# Nanobody designs against a Dolichospermum RelE family toxin

Target, a type II toxin-antitoxin system RelE family toxin from Dolichospermum: MNEGKQYKLKIKKSARKELLKLQPKFFKQVMSKIITLLDNPQPQDYKSLKGCPDLYRVDQGEFRIIYTIQEEEIEIFRVGKRNDDEVYENL

Starting nanobody, numbered sequentially along the chain: QVQLQESGGGLVQAGGSLRLSCAGSGRLSDFLFVAWFRQAPGKEREFVSSIFMEGGFTVYRDSVKGRFTIARDNAANAVYLQMNSLKPEDTAVYYCAAYDARSNSLYWGQGTQVTVSS

Co-folded model of the target and the binder:
């Protein structure tokens, strides 16, 4: 039960770089999705990534967010376009 | 370590207004974003609103759009949540949180109680 939990948020340096490259409209949308993970780390659209234990994904428009959930900490590992295999590289 | 403190909570009748403030020991304009969350007794915490310091973009939970306004005041080193047309379902403890990309850390305040009576 995560009632009253205050999740820690970490964003990997590479993910922060990808976020800062986004046009303002997409940055707002993607960051808004990331912030809502602090309330619900496993929203209806989340998926576990096969072959990568403890990695999850959610989508916002054409973008995919790859993240972990560990001990009240959410870490954003990657942000990229859903149809771009680069989002999965070096995970 | 950044310390955040909320203020401005209290008891108000439905339809009334309150203004919450989030102040920090560090410069709030240096964070990537500042956000408000709320939690009513027996319920999960929920996102309310956020402001991104670069660009000034704002985001609102659907149920508060048009009633709540988030804004920053860099001279006062504070972020405000103006809450108008309050409803009993807005009753909760309100928390501010700020994400500092330099330390890769999210900091939370202690919360301020908002109670809206019918």
């Amino acid at each position: 039960m995560n009632e009253g939990k205050q999740y820690k948020l970490k964003i990997k340096k590479s993910a922060r770089k990808e976020l800062l490259k986004l046009q303002p409209k997409f940055f707002k949308q993607v960051m808004s999705k990331i912030i809502t993970l602090l309330d619900n780390p496993q929203p209806q659209d989340y998926k576990s990534l096969k072959g990568c234990p403890d990695l999850y994904r959610v989508d916002q428009g054409e973008f995919r967010i790859i993240y972990t959930i560990q001990e009240e900490e959410i870490e954003i590992f990657r942000v990229g376009k859903r149809n771009d295999d680069e989002v999965y590289e070096n995970l | 370590q950044v310390q955040l403190q909320e203020s401005g909570g209290g008891l108000v009748q439905a339809g009334g207004s309150l203004r919450l403030s989030c102040a920090g020991s560090g410069r709030l304009s240096d964070f990537l974003f500042v956000a408000w969350f709320r939690q009513a007794p027996g319920k999960e915490r929920e996102f309310v609103s956020s402001i991104f310091m670069e660009g000034g973009f704002t985001v609102y939970r659907d149920s508060v759009k048009g009633r709540f306004t988030i804004a920053r005041d860099n001279a006062a080193n504070a972020v405000y949540l103006q809450m108008n047309s309050l409803k009993p379902e807005d009753t909760a403890v309100y928390y501010c949180a700020a994400y500092d990309a330099r330390s890769n850390s999210l900091y939370w305040g202690q919360g301020t109680q908002v109670t809206v009576s019918s």

Binding was never measured; all structures and outcomes here were computed predictions.

## Design 1: Y99->N

Binder Y99, in CDR3, rested against target L9 and I11. Carrying Y99->N, the binder was predicted to bind worse than the starting baseline. No reliable pose emerged, but a small polar amide probably could not cover those hydrophobic strand residues as the ring had.

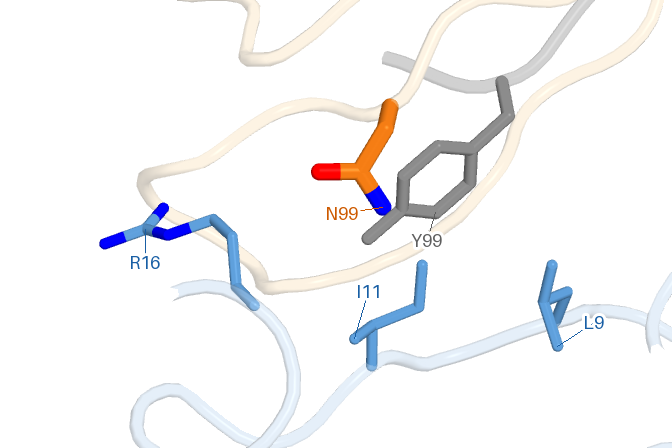
Y99->N (old side chain gray, new orange) beside target L9, I11 and R16 (blue). Dashes in these pictures mark polar contacts in a single prediction; a bond that most other predictions lack is treated as absent in the text.

## Design 2: Y99->H

Histidine replaced the same tyrosine over target L9 and I11. Modeling suggested that the binder roughly retained its affinity, and the baseline stood. H99 kept both contacts and hydrogen-bonded to the L9 backbone, so a smaller, more polar ring apparently sufficed.

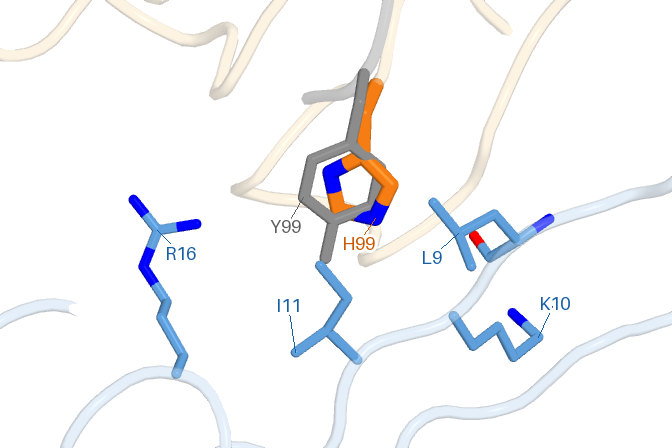
Y99->H with target L9, K10, I11 and R16.

## Design 3: F52->I

Binder F52, in CDR2, lay against the target's helical F27, M31 and I35. Against the baseline, the predicted binding advantage went to F52->I, which was carried forward. I52 kept F27 and M31 but lost I35, while binder L32 gained packing with target M31, and binder F47 with target D39. Less bulk may have let these neighbors settle closer.

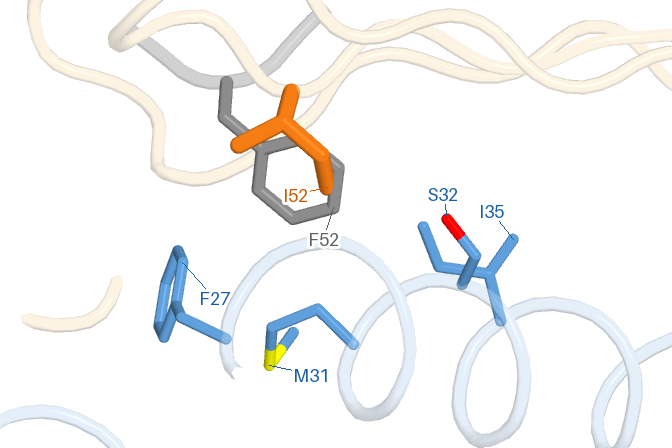
F52->I with target F27, M31, S32 and I35.

## Design 4: Y99->I

A branched aliphatic side chain replaced the ring covering target L9 and I11. Engineered into the baseline, Y99->I was predicted to loosen binding and was dropped. The binder could not be placed with confidence. Since histidine had been tolerated, a flat ring seemed to matter more than hydrophobicity alone.

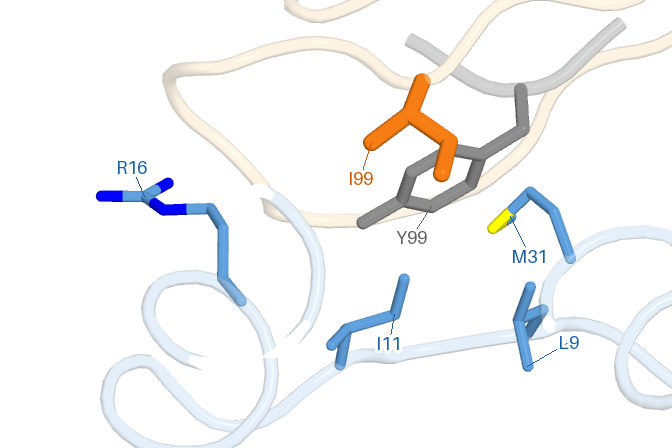
Y99->I with target L9, I11, R16 and M31.

## Design 5: A101->F

Binder A101, in CDR3, only grazed target R16. Predicted binding after A101->F improved, and this design became the baseline. F101 packed against target I11 and R16, probably covering surface beyond a methyl group's reach. Although charged, arginine has an aliphatic stem and a flat head that can accommodate a ring.

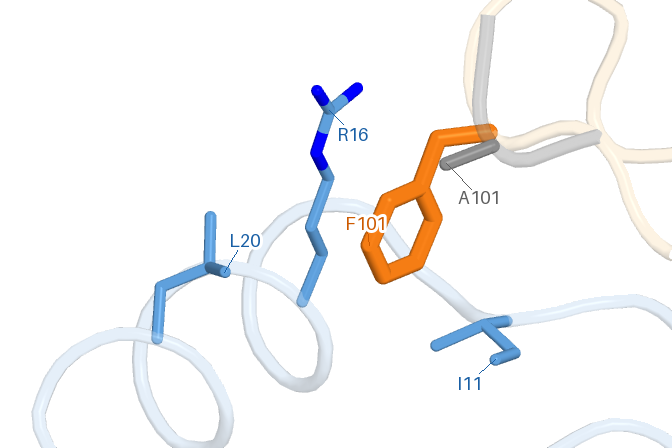
A101->F with target I11, R16 and L20.

## Design 6: F101->E

Glutamate replaced the phenylalanine lying against target I11 and R16. With F101->E, the binder was severely impaired in predicted binding relative to the baseline, so F101 stayed. No dependable pose was found. Any attraction to R16 apparently failed to repay the lost nonpolar packing.

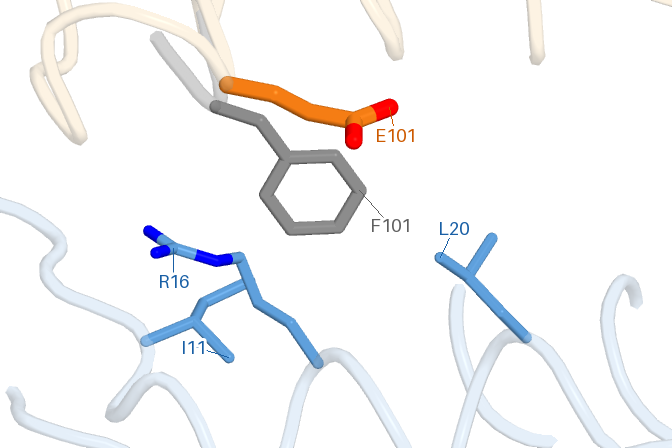
F101->E with target I11, R16 and L20.

## Design 7: F33->L/F57->N/N104->L/S105->R

Binder F33, in CDR1, contacted target L9, M31 and I35, and F57, in CDR2, met K28. In CDR3, N104 hydrogen-bonded with target K10 and the I11 backbone, while S105 brushed L9 and K10. Modeling suggested a large loss of affinity, and the baseline stood. The pose was unresolved. Removing two rings and the N104 amide plausibly contributed, but no substitution could be singled out.

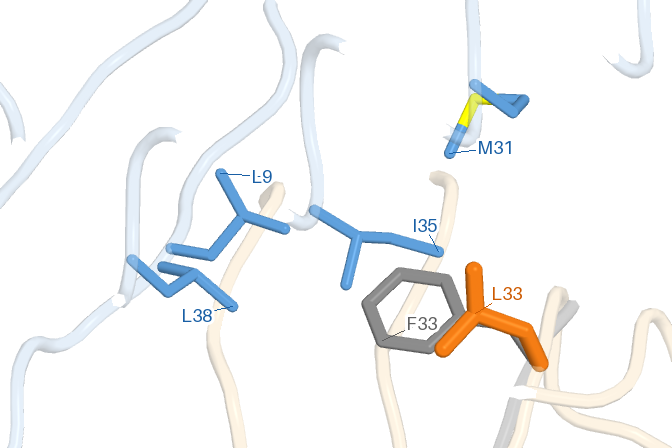
F33->L, overlaid on the earlier design's pose, with target L9, M31, I35 and L38.

## Design 8: I52->L/D100->S/R102->D/S105->R

In the baseline, binder I52 now packed only against target F27. Binder D100 and R102 had no stable contacts, and S105 skimmed target L9 and K10. The predicted binding comparison favored the variant, and all four substitutions were carried forward.

L52 reached target F27 and K28, and D102 formed a salt bridge with R16. S100 stayed free of stable contacts, and R105 only grazed target L9. Binder F101 spread onto target L19 and L20, and W108 onto Y7, though packing with D39 and hydrogen bonds to L38 and K10 were lost elsewhere. Swapping positive charge for negative near R16 may have helped, but that effect was not isolated.

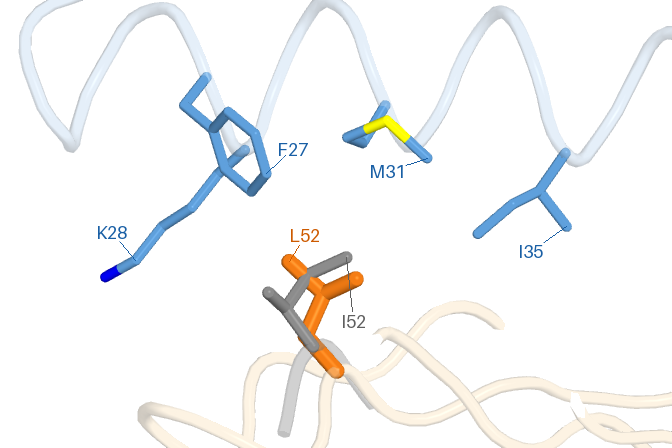
I52->L with target F27, K28, M31 and I35.

## Design 9: F31->M/Y99->F/S100->D/R105->T

Binder F31 and S100 lacked lasting contacts, Y99 covered target L9 and I11, and R105 brushed L9. Built into the baseline, these substitutions roughly preserved predicted binding and were not adopted. F99 kept both contacts, while M31, D100 and T105 contributed little or no contact. Binder N104 regained its hydrogen bond to target K10 and L106 met L38, perhaps offsetting lost packing with L19, L20 and Y7.

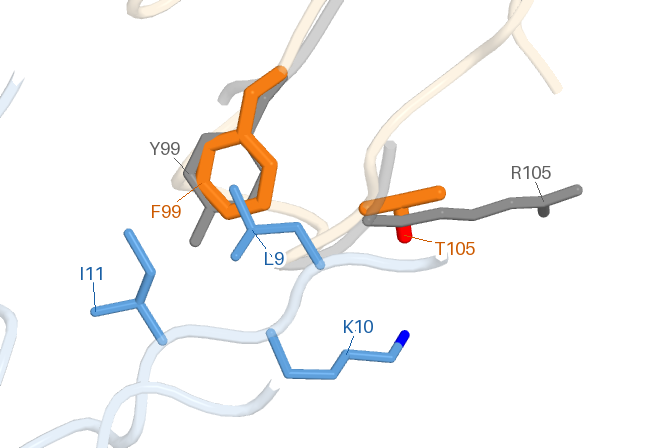
Y99->F/R105->T with target L9, K10 and I11.

## Design 10: F33->I/F57->L/Y99->V/F101->W

Four binder rings were changed: F33 (against target L9, M31 and I35), F57 (K28), Y99 (L9 and I11) and F101 (I11, R16, L19 and L20). Computed binding deteriorated sharply, and the baseline stood. No trustworthy pose remained. The result fitted a ring preference at 99, though any of the four substitutions could have contributed.

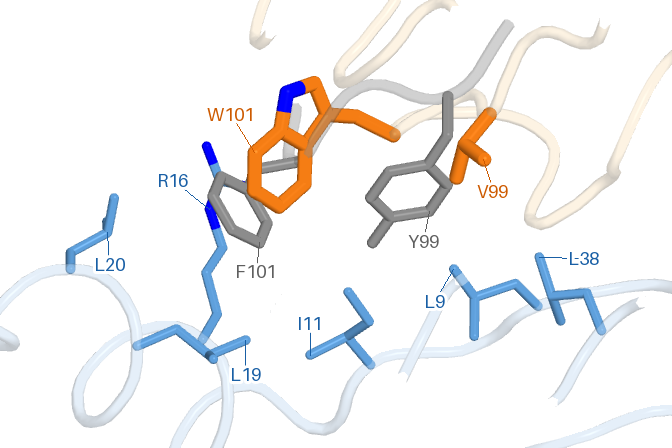
F101->W/Y99->V with target L9, I11, R16, L19, L20 and L38.

## Design 11: F101->E

In this baseline, binder F101 spanned target I11, R16, L19 and L20. Carrying F101->E, the binder was predicted to bind far worse, and the substitution was discarded. Its placement was uncertain, but a carboxylate presumably suited this largely nonpolar patch poorly, as in design 6.

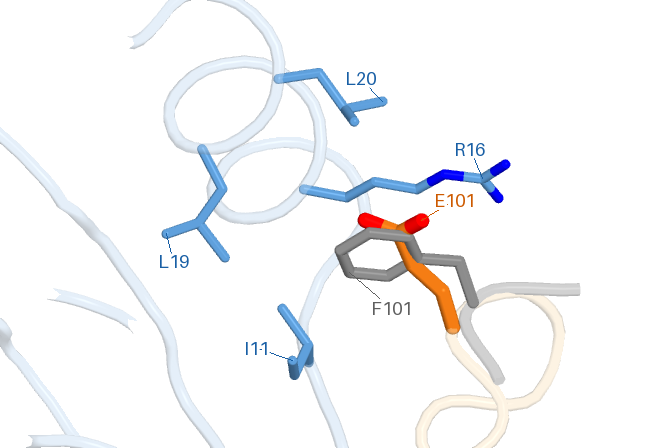
F101->E, overlaid on the earlier design's pose, with target I11, R16, L19 and L20.

## Design 12: L32->W/F33->L/D102->N/L106->F

Binder L32 touched target F27 and M31, F33 touched L9, M31 and I35, D102 paired with R16, and L106 met L9. Modeling indicated that the binder lost much of its affinity, leaving the baseline in place. Without a reliable pose, crowding at 32 and 106, the missing ring at 33 and the lost charge at 102 all remained possible causes.

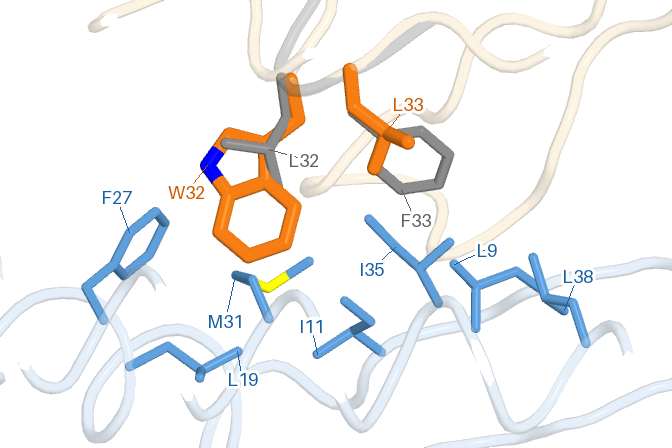
L32->W/F33->L, overlaid on the earlier design's pose, with target residues including L9, F27, M31 and I35.

## Design 13: F57->Y

Binder F57 leaned on target K28. F57->Y versus the baseline was about a tie in predicted binding, and F57 stayed. Y57 kept the same contact, suggesting that the ring did the work and the hydroxyl added little.

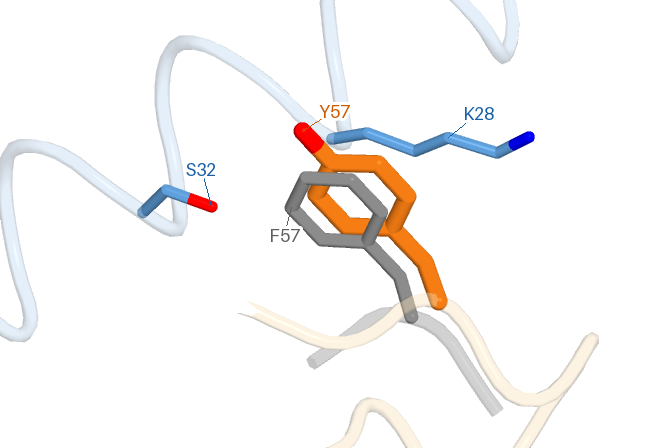
F57->Y with target K28 and S32.

## Design 14: L32->N/Y99->F/D102->R/L106->Y

Binder L32 contacted target F27 and M31, Y99 covered L9 and I11, D102 paired with R16, and L106 touched L9. Introduced into the baseline, these substitutions were predicted to loosen binding greatly and were dropped. New contacts could not be assigned. Since F99 had been tolerated in design 9, likelier causes were polarity at 32, repulsion at 102 or bulk at 106.

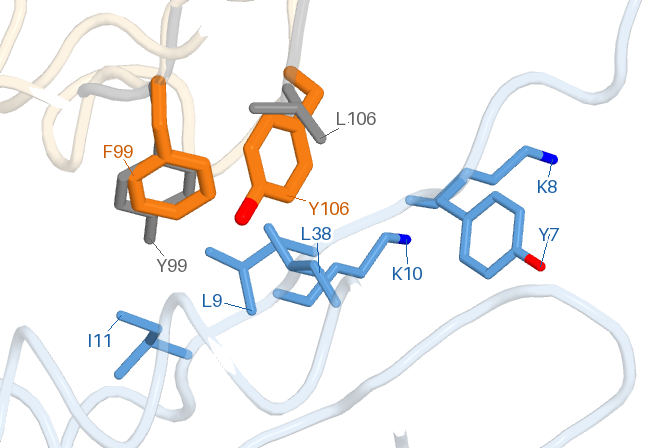
Y99->F/L106->Y, overlaid on the earlier design's pose, with target Y7, K8, L9, K10, I11 and L38.

## Design 15: S50->L/L52->V/F57->I/N104->R

Binder S50 sat against target I35, L52 against F27 and K28, and F57 against K28. Binder N104 touched target K10 and hydrogen-bonded to the I11 backbone. Predicted binding deteriorated steeply, and the baseline stood. No convincing pose was available to explain why; disturbed CDR2 packing and loss of the N104 hydrogen bond were both plausible.

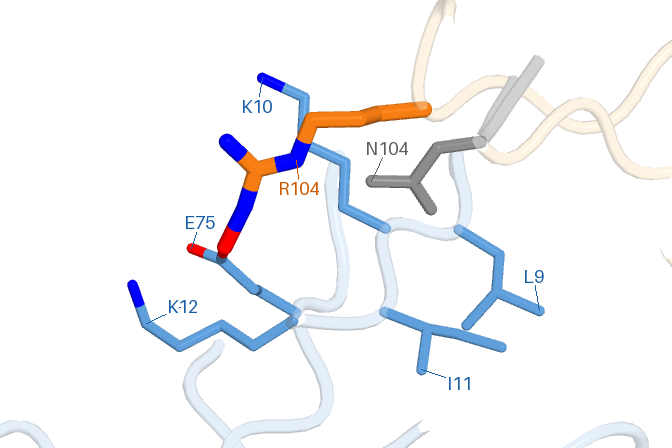
N104->R with target L9, K10, I11, K12 and E75.

## Design 16: Y99->F

This substitution removed only the hydroxyl from the ring over target L9 and I11. Carrying Y99->F, the binder was essentially unchanged in predicted binding, and the baseline kept Y99. F99 held both contacts, with small packing shifts elsewhere, so the hydroxyl appeared dispensable.

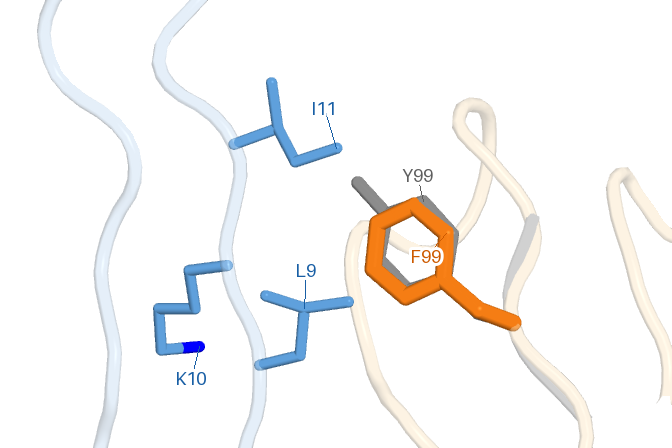
Y99->F with target L9, K10 and I11.

## Design 17: F57->Y/Y99->F/F101->L/D102->R

Binder F57 met target K28, Y99 covered L9 and I11, F101 spanned I11, R16, L19 and L20, and D102 paired with R16. Modeling suggested a large drop in affinity, and the baseline stood. Y57 and F99 kept their partners, but L101 reached only target R16, and R102 made no stable contact. Because F57->Y and Y99->F had each been neutral alone, the loss probably arose at 101, 102 or both.

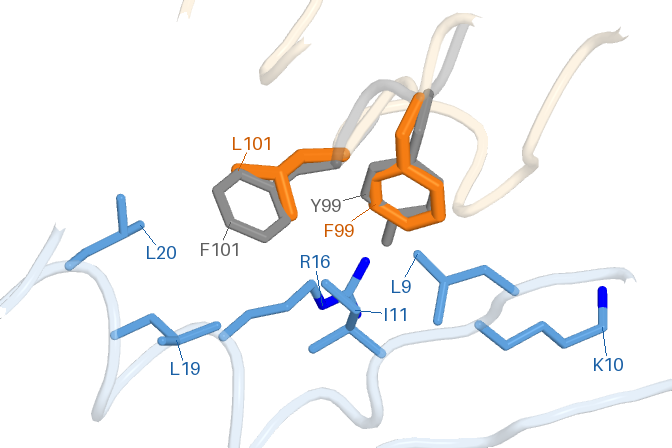
F101->L/Y99->F with target L9, K10, I11, R16, L19 and L20.

## Best design and target preferences

Design 8 was the best overall, differing from the start by F52->L/D100->S/A101->F/R102->D/S105->R. It was predicted to bind far better than the start, with moderate confidence in its interface.

Final sequence: QVQLQESGGGLVQAGGSLRLSCAGSGRLSDFLFVAWFRQAPGKEREFVSSILMEGGFTVYRDSVKGRFTIARDNAANAVYLQMNSLKPEDTAVYYCAAYSFDSNRLYWGQGTQVTVSS

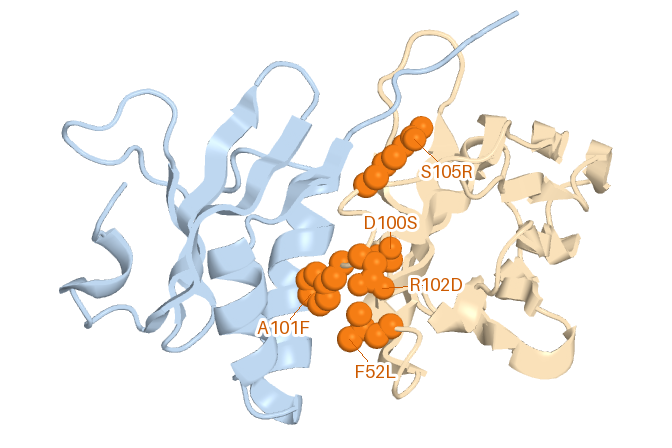
The final complex, with the target pale blue, the binder pale orange and side chains differing from the start as orange spheres.

The predictions favored nonpolar cover for the target's strand residues L9 and I11 and its neighboring helices. In the binder, that meant a ring at 99 (tyrosine, phenylalanine or histidine), phenylalanine at 101 and a medium aliphatic side chain at 52. Aspartate at 102, paired with target R16, also appeared favorable, though it was never tested alone. Either phenylalanine or tyrosine served at 57.

The best design also kept binder L32, F33 and L106 for hydrophobic packing, small S50 against target I35, and N104 for a hydrogen bond to the strand backbone. These were changed only in groups, so their individual importance remained uncertain. Binder framework residues F37, R45, F47 and W108 made further contacts but were never varied.

The predictions argued against asparagine or isoleucine at 99 and strongly against glutamate at 101. Combinations that removed the ring at 33 or 57, or restored arginine at 102, also fared poorly.